How does a small protein hold on to a surface that is acidic, greasy and polar all at once? The target here is a bacterial DUF2442 domain-containing protein. Its binding site sets negatively charged side chains beside exposed hydrophobic ones, and offers strand and loop backbone that wants hydrogen-bond partners. A binder has to answer each patch without spoiling its neighbor.

Everything below, structures and binding effects alike, is computed by a structure prediction model that scores the interface; nothing is measured.

Target sequence: MNTAFDNISIIEVSFPKDKIEVTLSDGRSVAVPLSWFPKLSQAPDKELHLFEISPKGYGIHWPKLDEDISIKSFI
Starting binder, the first parent sequence: QNPPRGEYQVRQGIEQDENGKYILRITVTPPEYSPEYERELRETGRRTLRRYAPDAKSEEQLELRVDIRVLNQ

The predicted pose of the binder on its target:
């Protein structure tokens, strides 16, 4: 059975106040509290904002923080 | 020494134009300009583009746009 998670990619990332927001390839925008991710919530803004969207948009990687978030955190 | 959380905004978005070209836009609003920070943003952006579009055949299939807007406005 096809599920809602198939072929969905992260295409945009931003940091509204106290949140992390992603735009997905199916058109949805999802924002969750940054406090759900303690390492991100505690990071200096400069390190928080230096991130890489992973291959095929399945996650986000922060090289300076050695942290990863899966797209599943937003779905 | 870090600016308060919430005054320092960033947006990074990837799109593909009608010719299949990948464009990564990074917009950031730092409290002051830093050449080292700009260099890090551009390096991160190039790595994102190469990893997101591993099948790109040439640099003309990838475009990085960095927009740095200092908060003193």
């Amino acid at each position: 059975m096809n599920t809602a998670f198939d072929n969905i990619s992260i295409i945009e990332v931003s940091f509204p106040k106290d949140k992390i927001e992603v735009t997905l390839s199916d058109g949805r925008s999802v924002a969750v509290p940054l406090s759900w991710f303690p390492k991100l919530s505690q990071a200096p803004d400069k390190e928080l904002h230096l991130f890489e969207i992973s291959p095929k948009g399945y996650g986000i990687h922060w090289p300076k923080l050695d942290e990863d978030i899966s797209i599943k955190s937003f779905i | 020494q870090n600016p308060p959380r919430g005054e320092y905004q960033v947006r990074q978005g990837i799109e593909q134009d009608e010719n299949g070209k990948y464009i990564l836009r990074i917009t950031v609003t730092p409290p002051e300009y830093s050449p080292e920070y700009e260099r890090e943003l551009r390096e991160t952006g190039r790595r994102t583009l190469r990893r997101y579009a591993p099948d790109a055949k040439s640099e003309e299939q990838l475009e990085l746009r960095v927009d740095i807007r200092v908060l003193n406005q």

The 73-residue binder meets the target mainly through its first strand (around residues 10 to 14) and its first helix (residues 37 to 52). On the target, Glu12, Asp45 and Glu52 supply negative charge, Lys64 supplies positive charge, and Leu50, Phe51 and Ile53 form a greasy patch.

What happens if a variant carries R11A, Q12E and T48D together? In the parent sequence, binder Arg11 forms a salt bridge with target Glu12, Gln12 pairs backbone to backbone with Val13 and lies against Phe51, and Thr48 touches Ile53.

Prediction: a large loss. The model no longer places the binder with confidence, so there are no new contacts to read. One likely reason is charge: the trio removes a positive side chain facing an acid and adds two negative ones beside hydrophobic residues. The parent sequence stays.

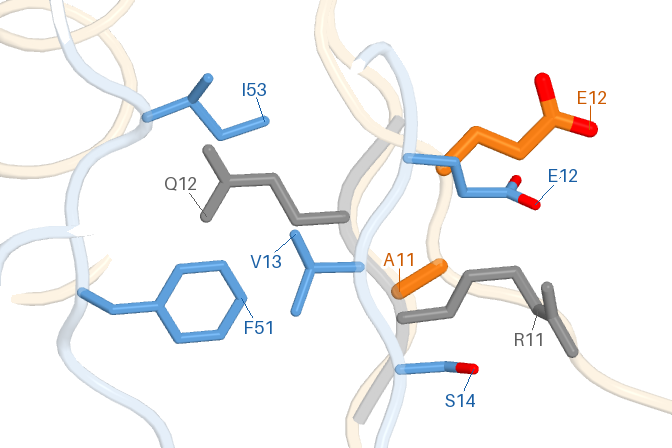
R11A and Q12E laid onto the earlier pose, near target Glu12, Val13, Ser14, Phe51 and Ile53; old side chains are gray, new ones orange, target residues blue. Dashes in these pictures mark polar contacts in a single prediction; the text follows the consensus of the predictions, so the two can differ.

Can Q12M, alone, improve on Gln12, which pairs with the Val13 backbone and rests on Phe51?

Prediction: essentially no change in affinity. Met12 keeps both contacts and adds Ile53, while binder Thr48 gains a hydrogen bond to the Ile53 backbone. The longer hydrophobic side chain probably suits the greasy patch, but here the extra contacts bring no clear gain. The parent sequence is retained.

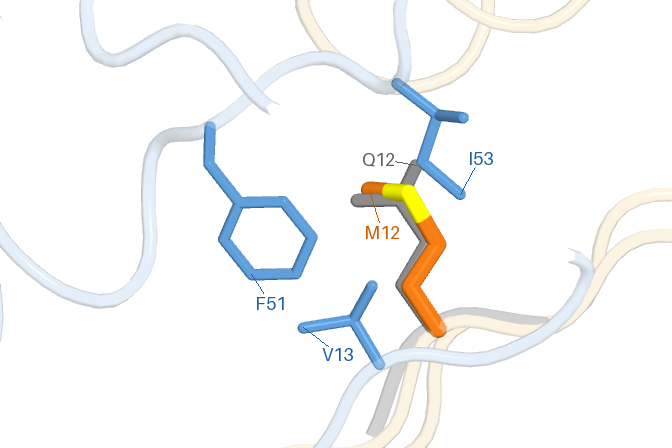
Q12M beside target Val13, Phe51 and Ile53.

What do R5N, R11H and E40S do as a set? Arg5 bridges to target Asp45 and hydrogen-bonds to the Ala43 backbone; Arg11 bridges to Glu12; Glu40 bridges to Lys64 and touches Leu50.

Prediction: this variant is expected to be a much weaker binder, with no reliable placement on the target. All three mutations weaken or remove a charge that had an opposite partner, which plausibly explains the loss, though the share of each is unknown. The parent sequence carries on.

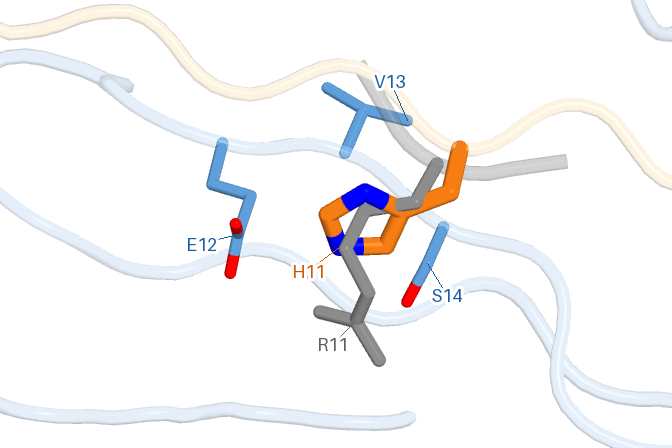
R11H laid onto the earlier pose, near target Glu12, Val13 and Ser14.

Could R5Q, I14T and R51F be tolerated together? Arg5 has its contacts with Asp45 and Ala43, Ile14 pairs backbone to backbone with target Ile11, and Arg51 forms a salt bridge with Glu52 while lying against Pro55.

Prediction: affinity is far lower, and the modelled complex loses its definition. Two positive charges opposite target acids are gone, a likely contributor; I14T cannot be judged separately. The parent sequence is unchanged.

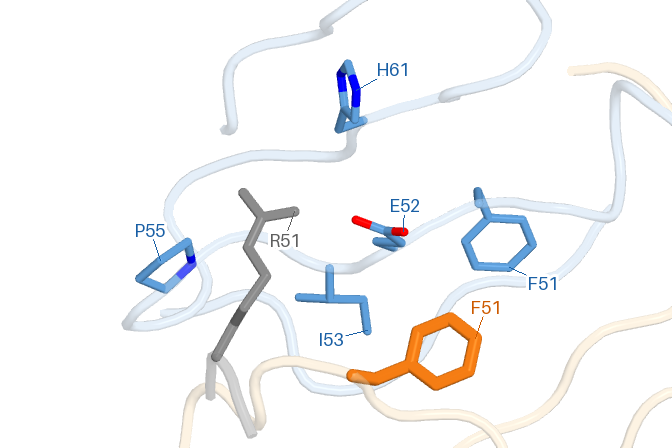
R51F laid onto the earlier pose, near target Phe51, Glu52, Ile53, Pro55 and His61.

How does the interface respond to Q12E, I14V and R47I? Gln12 and Ile14 both pair with the target's strand backbone, and Gln12 also meets Phe51. Arg47 forms a salt bridge with Glu52.

Prediction: a severe loss, again without a trustworthy pose. The variant gives up a positive charge facing Glu52 and puts a negative one near Phe51, so a charge mismatch is the simplest inference. I14V is a mild change in size, and its effect stays hidden in the group. The parent sequence remains.

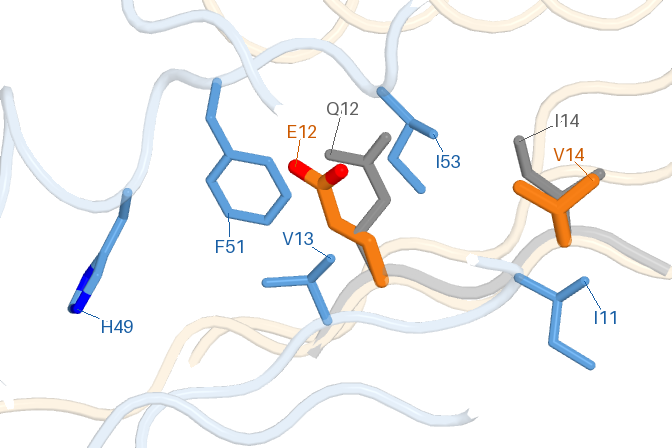
Q12E and I14V laid onto the earlier pose, near target Ile11, Val13, His49, Phe51 and Ile53.

What follows from V10P, Q12R and Y52F? Val10 touches target His49, Gln12 has its Val13 and Phe51 contacts, and Tyr52 hydrogen-bonds to the Ile10 backbone while lying against Ile53 and Gly57.

Prediction: the variant is expected to bind much more weakly, and its position on the target is uncertain. Proline is generally a poor fit in a strand, and phenylalanine lacks the hydroxyl that tyrosine uses for hydrogen bonding. Either could matter; the trio cannot say which. The parent sequence holds.

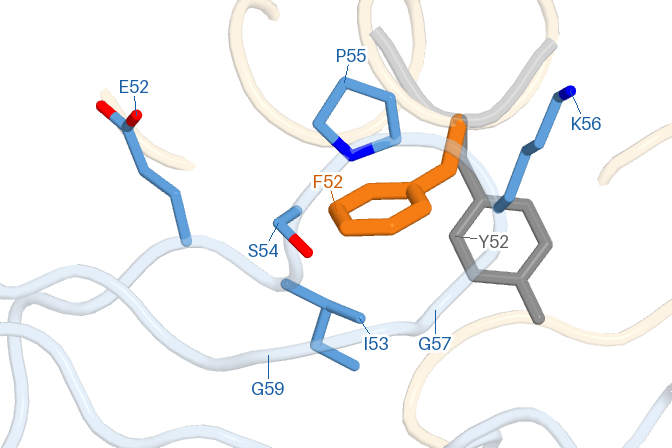
Y52F laid onto the earlier pose, near target Glu52, Ile53, Ser54, Pro55, Lys56, Gly57 and Gly59.

Is arginine itself needed at position 11, or just its charge? R11K is tested alone; Arg11 bridges to Glu12 and also touches Ser14.

Prediction: affinity is about level. Lys11 makes the same contacts, salt bridge included, which suggests that a long, positively charged side chain is what this spot asks for. With no gain, the parent sequence keeps Arg11.

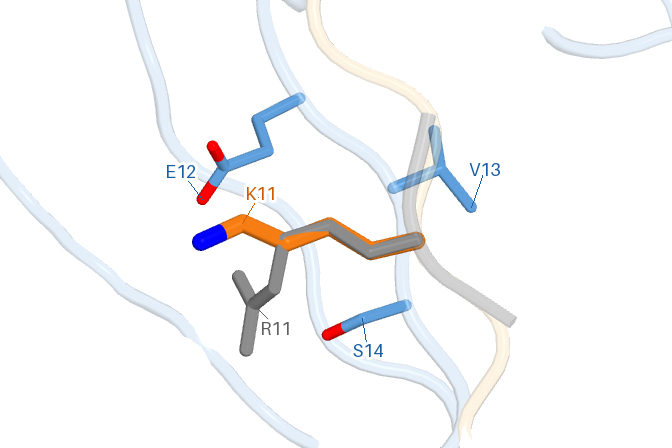
R11K beside target Glu12, Val13 and Ser14.

Do R5S, Q12I and T48I work together? Arg5 holds Asp45 and the Ala43 backbone, Gln12 holds Val13 and Phe51, and Thr48 touches Ile53.

Prediction: a large loss, with no dependable complex. Replacing Arg5 with a small neutral residue removes the charge partner of Asp45, a probable cost. Why two added isoleucines near a greasy patch fail to compensate is not explained by the contacts. The parent sequence stands.

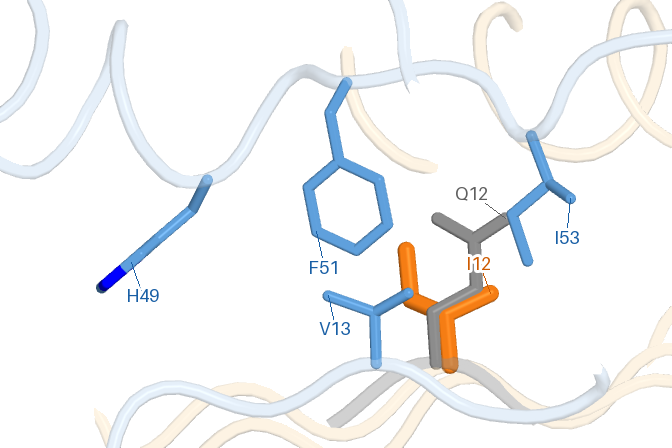
Q12I near target Val13, His49, Phe51 and Ile53.

What if Arg5 is left alone, and Q12I and T48I are joined by R51K? Arg51 bridges to Glu52 and touches Pro55; Gln12 and Thr48 have the contacts just described.

Prediction: much lower affinity once more, and no confident placement. R51K preserves the positive charge, so lost charge is not an obvious cause. Q12I and T48I are shared with the previous variant, which makes them suspects, but not proven ones. The parent sequence is kept.

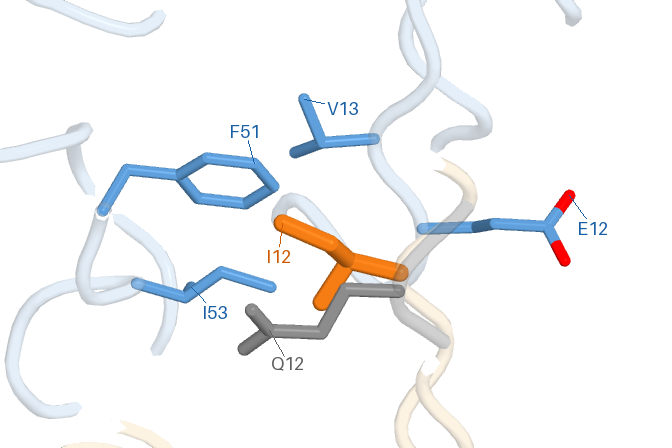
Q12I laid onto the earlier pose, near target Glu12, Val13, Phe51 and Ile53.

How do N2I, Y37G and Y52W fare? Asn2 has no steady contact. Tyr37 lies against target Lys46 and Leu50, and Tyr52 contacts Ile10, Ile53 and Gly57.

Prediction: a far weaker binder, with its pose unresolved. Y37G deletes a whole aromatic side chain from the interface, which probably hurts; Y52W stays aromatic but is bulkier, and its effect cannot be separated. The parent sequence continues.

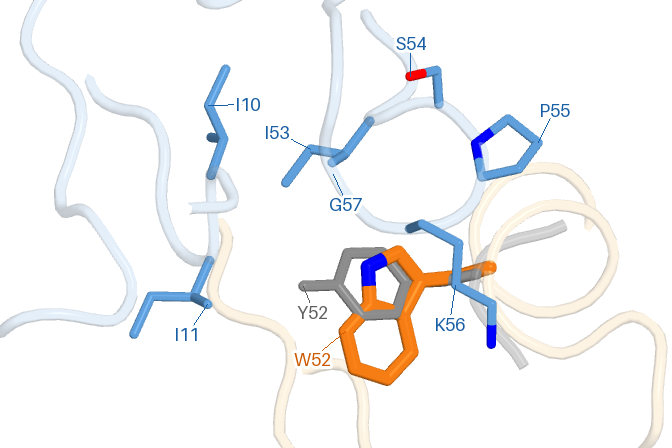
Y52W near target Ile10, Ile11, Ile53, Ser54, Pro55, Lys56 and Gly57.

What does the combination P4S, Q9E and V10M change? Pro4 and Gln9 have no steady target contact, while Val10 touches His49.

Prediction: a gain. Met10 now reaches Phe15 and Phe51 as well as His49, and binder Tyr37 gains a hydrogen bond to His49, though Tyr52 loses its contact with Gly57. The longer hydrophobic side chain likely helps, but P4S and Q9E came along, so credit is shared. All three mutations enter the new parent sequence.

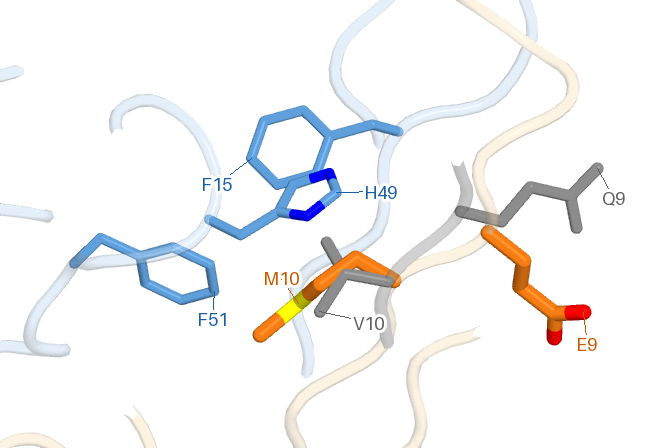
V10M and Q9E near target Phe15, His49 and Phe51.

Can this new parent sequence accept Q1N, E9R and R11M? Gln1 only grazes target Asp18, Glu9 touches nothing steadily, and Arg11 bridges to Glu12 and contacts Ser14.

Prediction: a loss, though the complex still forms in the model. Met11 keeps contact with Glu12 but not the salt bridge or Ser14, and Met10 drops Phe15; Tyr37 picks up Leu50. Losing the positive charge at position 11 is the likeliest cost. The variant is set aside.

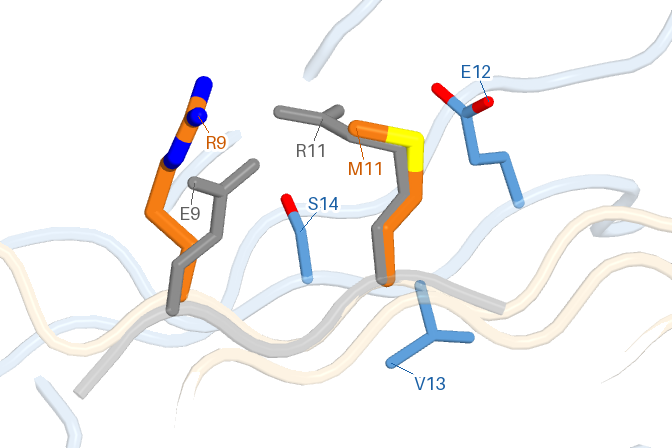
R11M and E9R near target Glu12, Val13 and Ser14.

Does Q12M behave differently now that Met10 is its near neighbor in the strand? Gln12 still pairs with Val13 and rests on Phe51.

Prediction: affinity is higher. Met12 keeps those contacts and adds Ile53; Thr48 hydrogen-bonds to the Ile53 backbone, and Tyr52 regains Gly57. A hydrophobic side chain plausibly suits Phe51 and Ile53. Why the same mutation counts for more here than in the original parent sequence is not clear from the contacts. Q12M is carried forward.

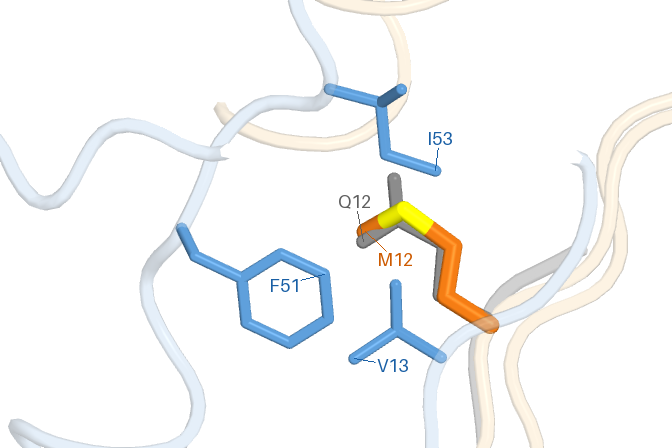
Q12M beside target Val13, Phe51 and Ile53.

Does adding a negative charge near the binder's start, with N2D alone, matter? Asn2 has no steady contact.

Prediction: no meaningful difference. Asp2 makes no steady contact either, which fits the flat result. Asn2 remains in the parent sequence.

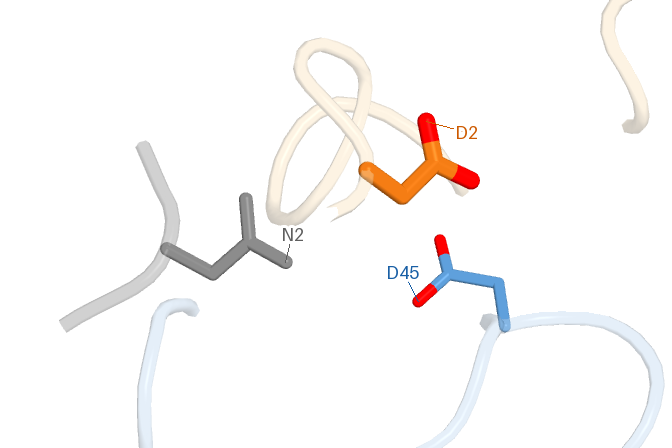
N2D, with the old binder laid onto the new pose, near target Asp45.

What becomes of the site with M10Q, Y37F and Y52F? Met10 pairs with the Phe15 backbone and touches Phe15, His49 and Phe51. Tyr37 hydrogen-bonds to His49 and touches Lys46; Tyr52 hydrogen-bonds to the Ile10 backbone and meets Ile53 and Gly57.

Prediction: a large loss, even with the binder still in place. Gln10 loses Phe15. Phe37 and Phe52 keep their neighbors and even add Leu50 and Lys56, but both hydrogen bonds vanish, as expected without the hydroxyls. That is a reasonable explanation, not an isolated one. The parent sequence survives.

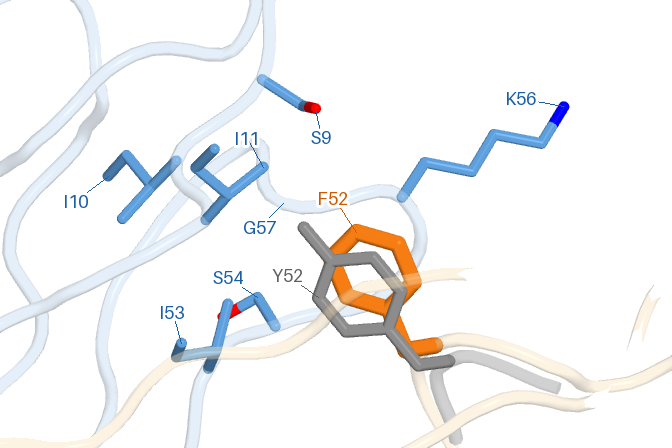
Y52F near target Ser9, Ile10, Ile11, Ile53, Ser54, Lys56 and Gly57.

Can V28A, P30V and D67V, in the binder's second and third strands, affect binding? Val28 just reaches His49; Pro30 and Asp67 have no steady contact.

Prediction: this variant is expected to be a stronger binder. None of the new residues touches the target steadily. Elsewhere, Thr44 trades its contact with the Phe51 side chain for a hydrogen bond to that residue's backbone, while Tyr8 loses His49 and Met10 loses Phe15. These contacts don't explain the gain. The trio joins the parent sequence.

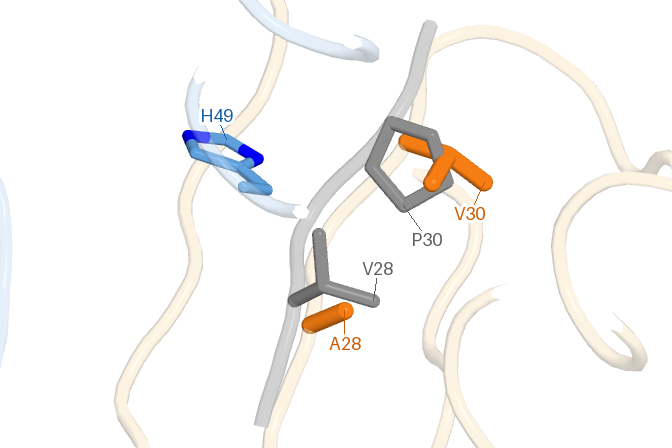
V28A and P30V near target His49.

Does N2P, alone, alter the edge of the interface? Asn2 lightly brushes target Gln42 and Ala43.

Prediction: affinity is unchanged. Pro2 gives up those faint contacts at no visible cost, suggesting that they contribute little. The parent sequence keeps Asn2.

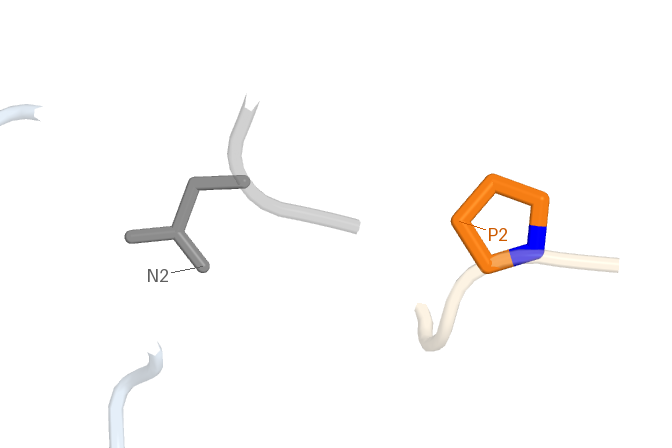
N2P, with the old binder laid onto the new pose; no target residue lies close enough to be drawn.

The best design overall is therefore the parent sequence with P4S, Q9E, V10M, Q12M, V28A, P30V and D67V, predicted to bind far better than the start.

Final binder: QNPSRGEYEMRMGIEQDENGKYILRITATVPEYSPEYERELRETGRRTLRRYAPDAKSEEQLELRVVIRVLNQ

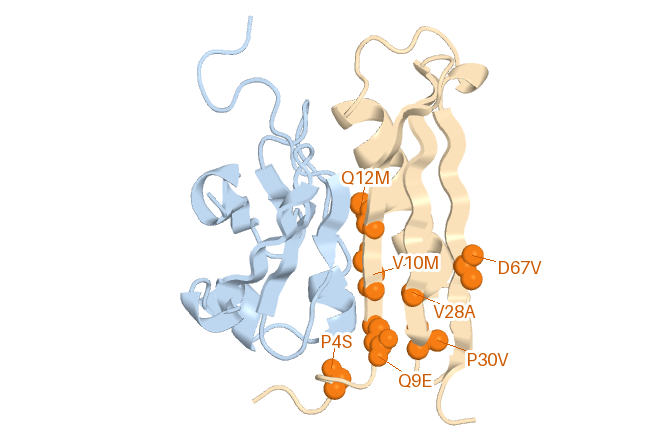
The whole final complex, target pale blue and binder pale orange, with side chains that differ from the start as orange spheres.

What does this target want from a binder? The predictions favor positive charge facing its acids: Arg5 toward Asp45, Arg11 toward Glu12, Arg47 and Arg51 toward Glu52. Only position 11 has a clean test, where lysine serves as well as arginine. Glu40 answers Lys64 with the opposite charge.

In the first strand, methionine looks best at position 12, beside Phe51 and Ile53, and promising at 10, where its gain is shared with other mutations. Ile14 pairs with the target's backbone and is best left alone. In the helix, Tyr37 and Tyr52 offer both an aromatic face and a hydroxyl, and Thr48 sits well against Ile53.

What to avoid is less certain, because the large losses all come from grouped mutations. Still, the predictions advise against stripping the charged partners, placing charge at position 12, or trimming the two tyrosines. Isoleucine at 12 and 48 also appears only in losing groups. Position 2 tolerates change, and the gain from V28A, P30V and D67V is a reminder that residues outside the interface can matter too.